# Varying a minibinder against a Cytobacillus DUF2187 protein

The binder covers a patch of strands and adjoining loops on its target, a DUF2187 domain-containing protein from Cytobacillus. This surface mixes nonpolar side chains with lysines, serines and threonines. The binder has 75 residues and meets the patch with two helices.

Target sequence: MFTSKIASEGDQVLFKRNNLSINGEVIKVKESSVIVQISPSDADRINIDTLYTVVSHRNYKLLNTNKHLSFSDSAENL

Starting binder: NINPAPVPTPEMLEDAREYLGELKVLRARAAASGSAKARRLLRSYRDIHDRIRRWLIANVRLYRAYQRQRAASGQ

Folding the sequences together gives this model.
Amino acid sequence: MFTSKIASEGDQVLFKRNNLSINGEVIKVKESSVIVQISPSDADRINIDTLYTVVSHRNYKLLNTNKHLSFSDSAENL
Amino acid sequence: NINPAPVPTPEMLEDAREYLGELKVLRARAAASGSAKARRLLRSYRDIHDRIRRWLIANVRLYRAYQRQRAASGQ
């Protein structure tokens, strides 16, 4: 697969943890994953004691509600 | 829906380790500056570093437990 739709710093992403759908803000983009900040209420829902977690590029989706309705990905190459 | 417990990949663990290294550099630069802005950044970098370190410790344990479980299954 050649899709390269990877989040950028500041993007909102949706991912699953403990059978829950969680959204969060990307703080840092790494080669295989993103570092995501989540809300304190969501941290409680997934029973972690930190507001930061790591999510593989394959395990999240970009949210359309982020103001970056950017079209930087090229649909013609997909 | 039955979802398996998330087990981090080695690549995710390495990404976290790399970020901790970056945060150490940022902490050192902020500590050397001494300005009010630098002190606020240092507190922020320390907080993120501590939280990602906690994530890493927990997830290395999960990965090692997963590896032991696979080995015990006779693979």
């Amino acid at each position: 697969m050649f899709t390269s739709k990877i989040a950028s710093e500041g993007d909102q992403v949706l991912f699953k943890r403990n059978n829950l759908s969680i959204n969060g803000e990307v703080i840092k983009v790494k080669e295989s994953s993103v570092i995501v900040q989540i809300s304190p209420s969501d941290a409680d829902r997934i029973n972690i004691d930190t507001l930061y977690t790591v999510v593989s590029h394959r395990n999240y989706k970009l949210l359309n509600t982020n103001k970056h309705l950017s079209f930087s990905d090229s649909a013609e190459n997909l | 829906n039955i979802n398996p417990a998330p087990v981090p990949t080695p690549e995710m663990l390495e990404d976290a380790r790399e970020y901790l290294g970056e945060l150490k550099v940022l902490r050192a630069r902020a500590a050397a500056s001494g300005s009010a802005k630098a002190r606020r950044l240092l507190r922020s970098y320390r907080d993120i570093h501590d939280r990602i370190r906690r994530w890493l410790i927990a997830n290395v344990r999960l990965y090692r437990a997963y590896q032991r479980q696979r080995a015990a299954s006779g693979q």

All structures and outcomes here come from computed predictions, not from measurements of binding. Each step makes a mutation in the best design so far, initially the starting binder, and is compared with that design.

## Arg51→Ile

What happens when an arginine in the binder's second helix becomes isoleucine? The mutation is predicted to be tolerated, without gain, and is not kept. The pose shifts, but isoleucine rests against the target's Thr50 and Tyr52 as arginine does, so this packing seems not to require a charge.

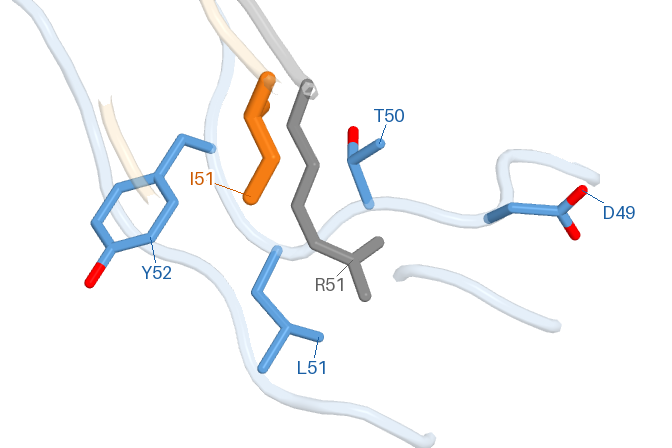
Arg51→Ile, with the old side chain gray, the new one orange and target residues Asp49 to Tyr52 blue. These views use one predicted model apiece and draw its polar contacts as dashes; the text counts only contacts that most of the models share.

## Asp15→Tyr

Can tyrosine replace this aspartate in the first helix? The modelled interface deteriorates sharply, so aspartate stays. It lies against the target's Lys30 and Ser32 and hydrogen-bonds to Ser33 and to the backbone of both serines. The variant has no reliable pose, perhaps because a bulky ring cannot reproduce that close polar fit.

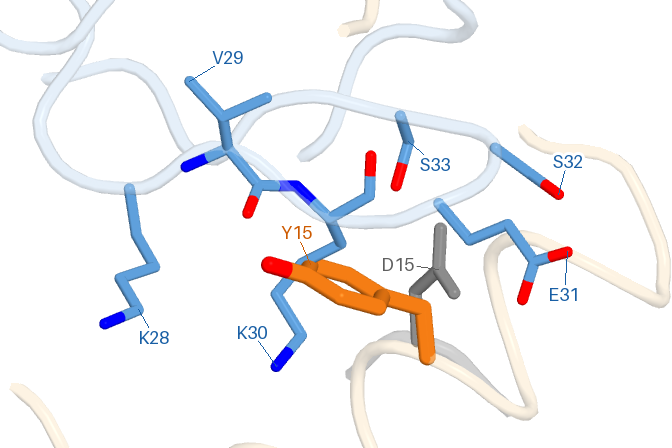
Asp15→Tyr, overlaid on the earlier pose beside target residues Lys28 to Ser33.

## Glu22→Gln

How does a neutral amide fare further along the first helix? It is expected to hurt badly and is dropped. Glutamate forms salt bridges with the target's Lys28 and Lys30, whereas the glutamine variant cannot be placed with confidence. The lost charge may matter in this particular design.

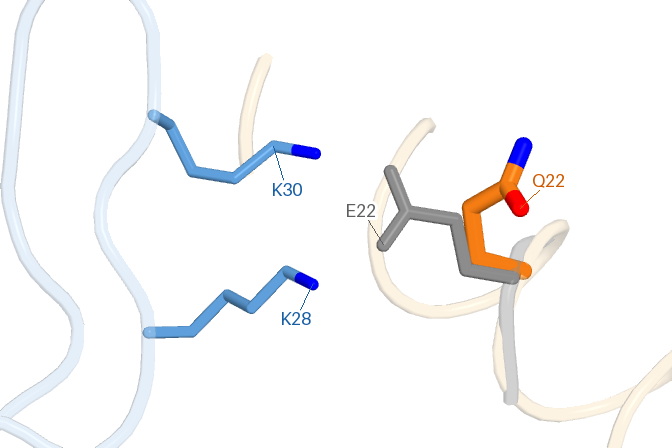
Glu22→Gln, overlaid on the earlier pose near target Lys28 and Lys30.

## Glu22→Leu

What about leucine at the same position? It is predicted to be very damaging, and glutamate remains. A hydrocarbon side chain cannot form salt bridges with the target's Lys28 and Lys30, and no dependable pose emerges.

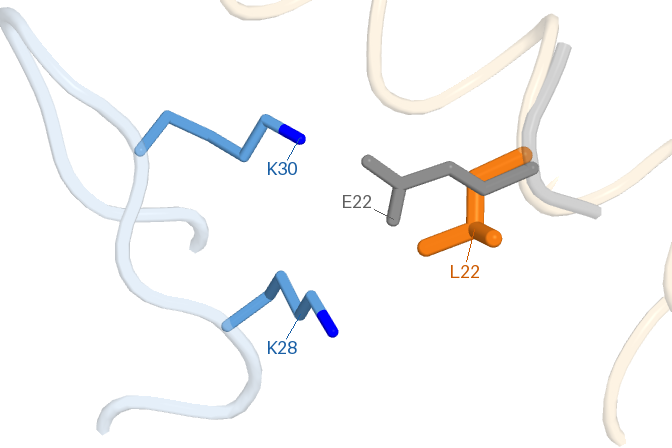
Glu22→Leu, superimposed on the earlier pose with target Lys28 and Lys30.

## Ile48→Trp

What does a larger nonpolar residue do in the second helix? The modelled interface deteriorates greatly, and the mutation is discarded. Isoleucine sits against the target's Tyr52. Tryptophan may crowd that spot, although its pose is too uncertain to show this.

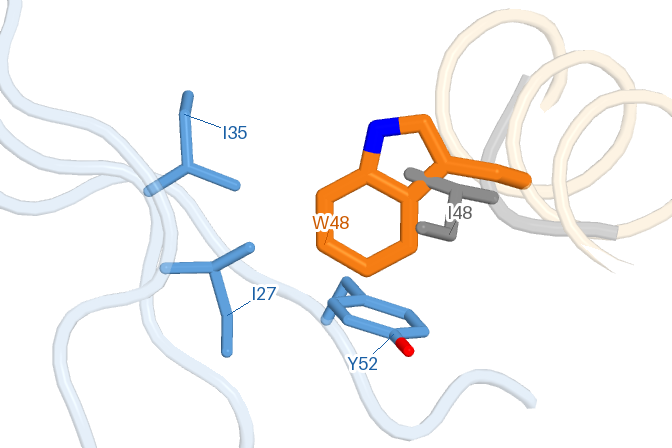
Ile48→Trp, laid over the earlier pose with target Ile27, Ile35 and Tyr52.

## Trp55→Val

And if a large residue on that helix shrinks? Valine is expected to hurt severely, so tryptophan stays. Tryptophan covers the target's Thr53 and Val54 and hydrogen-bonds to Thr53. Valine has neither the reach nor a side-chain donor, which may be why the variant finds no convincing placement.

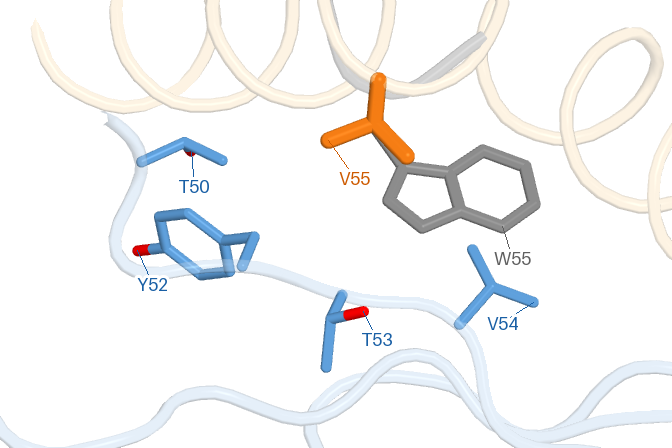
Trp55→Val, laid over the earlier pose with target Thr50, Tyr52, Thr53 and Val54.

## Met12→Gln

Can glutamine stand in for methionine in the first helix? The swap is predicted to be highly damaging and is left behind. Methionine leans on the target's Val54 and Ser56, while the variant has no trustworthy pose. The side chains are similar in length, suggesting that a polar amide suits the valine's surface poorly.

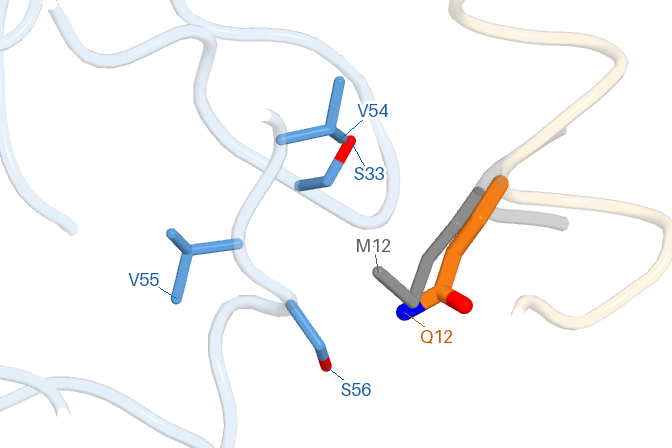
Met12→Gln, overlaid on the earlier pose with target Ser33 and Val54 to Ser56.

## Asp47→Phe

What follows when an aspartate in the second helix turns aromatic? The modelled interface fares about the same. Aspartate only grazes the target's Tyr52, and phenylalanine packs against it, but the fuller contact brings no clear benefit. The starting binder remains the best design so far.

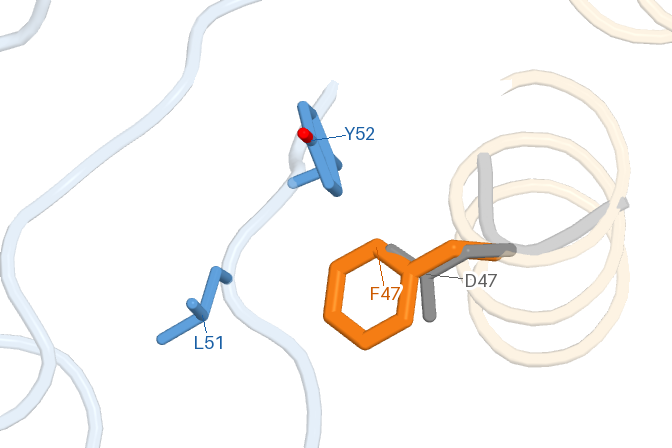
Asp47→Phe beside target Leu51 and Tyr52.

## Pro6→Asp

How does aspartate compare with proline in the binder's N-terminal loop? It is expected to help and is carried forward. Proline makes no lasting contact, while aspartate brushes the target's Arg17 and Asn18. Attraction to the arginine or a freer backbone could contribute, but such faint contacts establish neither.

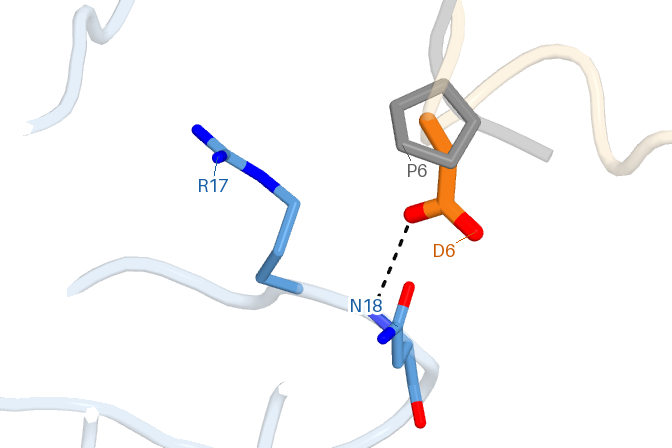
Pro6→Asp near target Arg17 and Asn18.

## Asp47→Arg

With Asp6 in the binder, what does reversing the charge at position 47 do? The modelled interface improves greatly, and arginine is kept. Neither residue touches the target steadily, so direct contacts do not explain the result.

New packing appears elsewhere: binder Asp6 meets target Arg17, binder Ile52 meets target Ile35, and binder Arg54 meets target Thr50. The mutation may act indirectly, by changing how the binder settles.

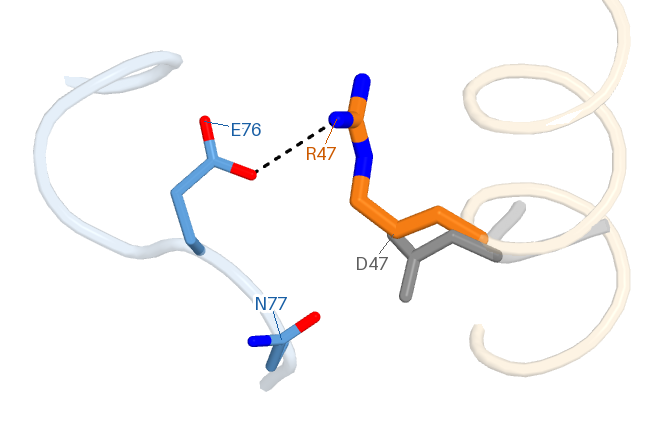
Asp47→Arg with target Glu76 and Asn77, the old binder superimposed on the new pose.

## Arg51→Gly

What if binder position 51 loses its side chain altogether? This is predicted to be advantageous, and glycine joins the best design so far. The backbone hydrogen bond to the target's Thr50 survives, but arginine's packing against target Leu51 and Tyr52 disappears, as does binder Met12's contact with target Ser56.

These losses do not account for a gain, and glycine usually destabilizes helices. A small residue may simply be easier to accommodate in this pose.

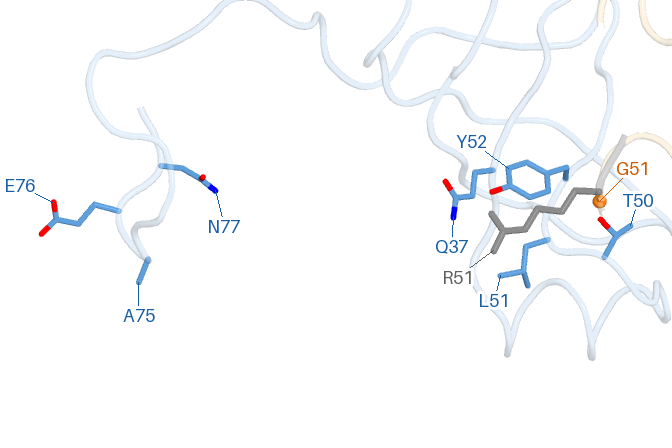
Arg51→Gly with target residues including Gln37, Thr50, Leu51 and Tyr52.

## Ile48→Val

Does trimming this isoleucine by one carbon matter? Valine is predicted to be tolerated, with no advantage, so isoleucine stays. Contact with the target's Tyr52 persists while that with Ile27 goes, and binder Tyr19 leaves target Lys30. Given the tryptophan result, slight shrinkage seems easier to absorb than added bulk, though the surrounding designs differ.

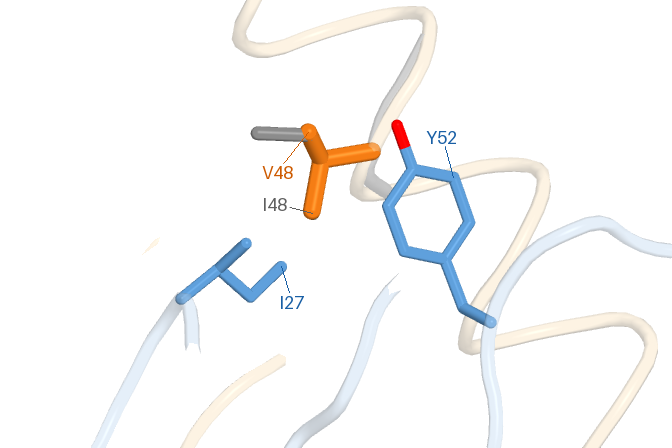
Ile48→Val beside target Ile27 and Tyr52.

## Arg54→Lys

Is one positive residue as good as another in the second helix? The modelled interface holds roughly level, and arginine is retained. Arginine forms a salt bridge with the target's Asp49 and touches Thr50, while lysine rests against both without the bridge. Binder Tyr19 also loses contact with target Lys30. Neither loss appears decisive.

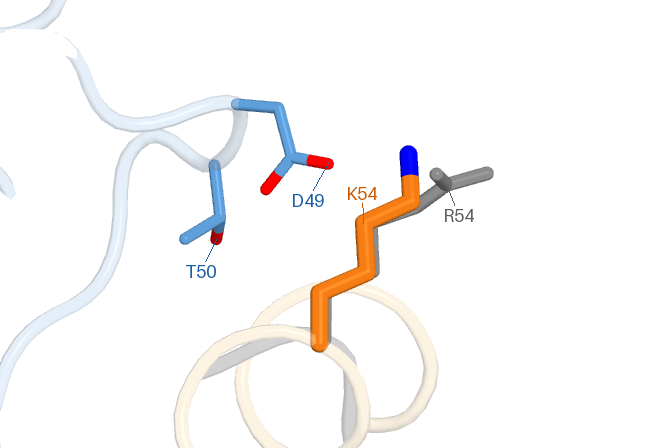
Arg54→Lys with target Asp49 and Thr50.

## Ile52→Leu

What comes of moving a side-chain branch on the same helix? The predicted effect is neutral, and leucine is not adopted. Isoleucine contacts the target's Ile35 and Tyr52, but leucine reaches only Ile35. Binder Arg47 gains a hydrogen bond to target Tyr52 while binder Arg54 parts from target Thr50, so the changes may offset each other.

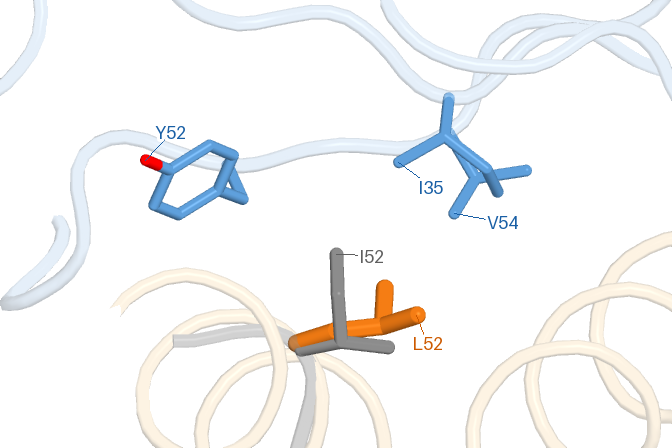
Ile52→Leu among target Ile35, Tyr52 and Val54.

## Asp6→Leu

Does the binder's loop need its negative charge? Leucine is predicted to be tolerated, though no better, so aspartate stays. By now aspartate lies against the target's Arg17 and hydrogen-bonds to the backbone of Asn18. Leucine keeps only the packing, which argues that neither the charge nor that bond is essential.

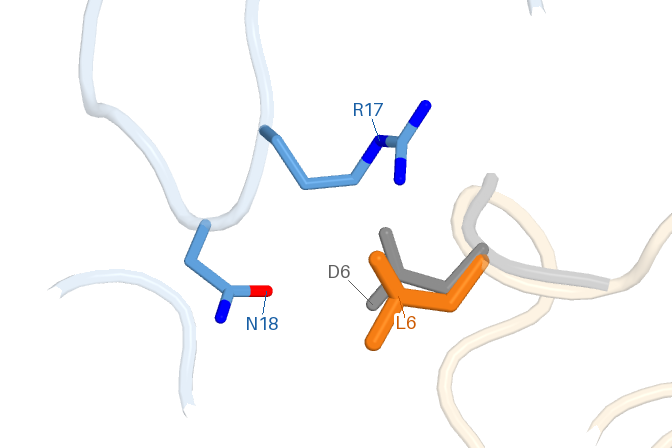
Asp6→Leu with target Arg17 and Asn18, the old binder superimposed on the new pose.

## Asp6→Glu

How about a longer acid there? It is expected neither to help nor to hurt, and is not kept. Glutamate preserves the hydrogen bond to the target's Asn18 backbone and packs against Asn18 instead of Arg17, while binder Tyr19 loses touch with target Lys30. The loop seems to accept several arrangements.

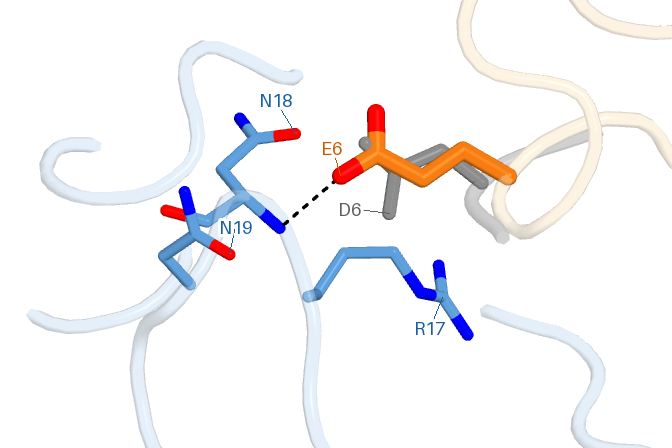
Asp6→Glu near target Arg17, Asn18 and Asn19.

## Glu22→Asn

How does the present design respond to a short amide at position 22? The modelled interface fares much as before, and glutamate stays. The salt bridges to the target's Lys28 and Lys30 give way to a glancing contact with Lys30, and binder Tyr19 no longer rests on that lysine.

This contrasts with glutamine and leucine in the starting binder. The intervening mutations may have made the bridges dispensable, but the replacement residue differs too, so the cause is not isolated.

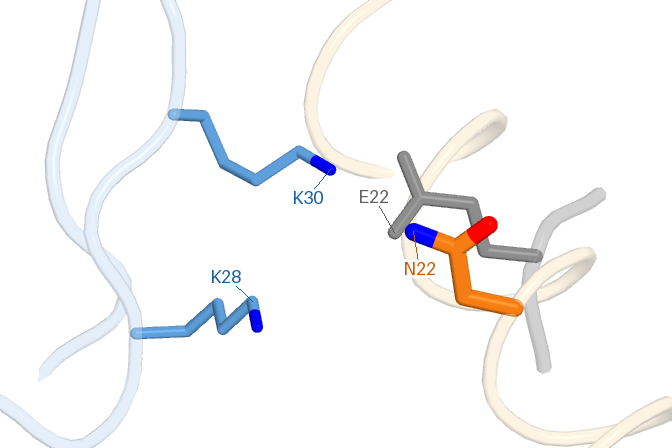
Glu22→Asn beside target Lys28 and Lys30.

## Glu22→Arg

And what does a positive charge do there? It is predicted to be tolerated, without gain, and is not carried forward. Arginine gives up the salt bridges and sits near the target's Lys28, where repulsion would be expected. The contacts do not explain this tolerance, though the rest of the interface may now compensate.

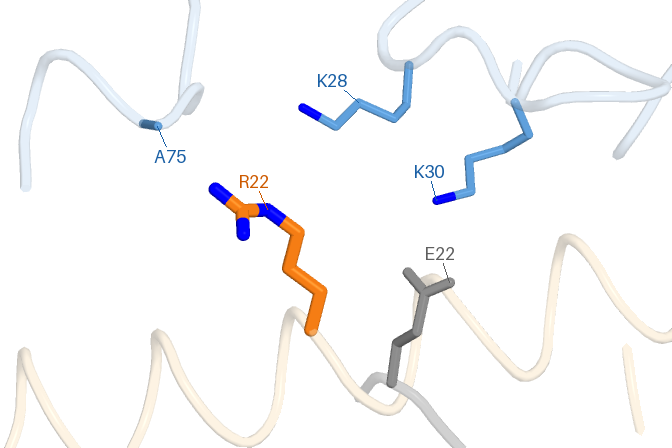
Glu22→Arg with target Lys28, Lys30 and Ala75.

## The resulting design and what the target favors

The best design overall carries Pro6→Asp + Asp47→Arg + Arg51→Gly. Its interface is predicted with confidence and ranks far above that of the starting binder.

Final binder: NINPADVPTPEMLEDAREYLGELKVLRARAAASGSAKARRLLRSYRRIHDGIRRWLIANVRLYRAYQRQRAASGQ

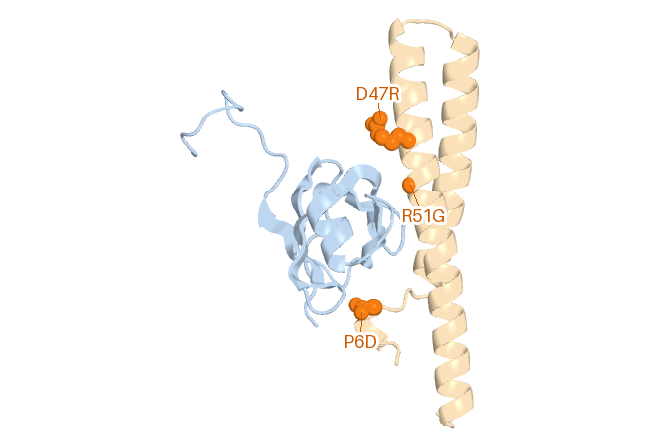
The whole final complex, with the target pale blue, the binder pale orange and the side chains that differ from the start as orange spheres.

The predictions favor a binder with nonpolar Met12 against the target's Val54, compact Asp15 hydrogen-bonding to the target's Ser32 and Ser33, and broad Trp55 over the target's Thr53 and Val54. Each rests on a single replacement in the starting design. Medium aliphatic residues suit binder positions 48 and 52, which face the target's Ile27, Ile35 and Tyr52.

Around the target's Lys28 and Lys30, the binder's Glu18 and Glu22 supply opposite charges and Tyr19 supplies packing. Of these, only position 22 is varied, and glutamate is the safest choice across designs, although the final one can do without it. The predictions also favor arginine at binder position 47 and glycine at 51, for reasons the contacts leave open. Position 54 accepts arginine or lysine, and position 6 accepts aspartate, glutamate or leucine.

The changes to avoid, according to the models, are bulky rings at binder positions 15 and 48, a polar amide at 12, a small side chain at 55 and, at least in the starting design, glutamine or leucine at 22.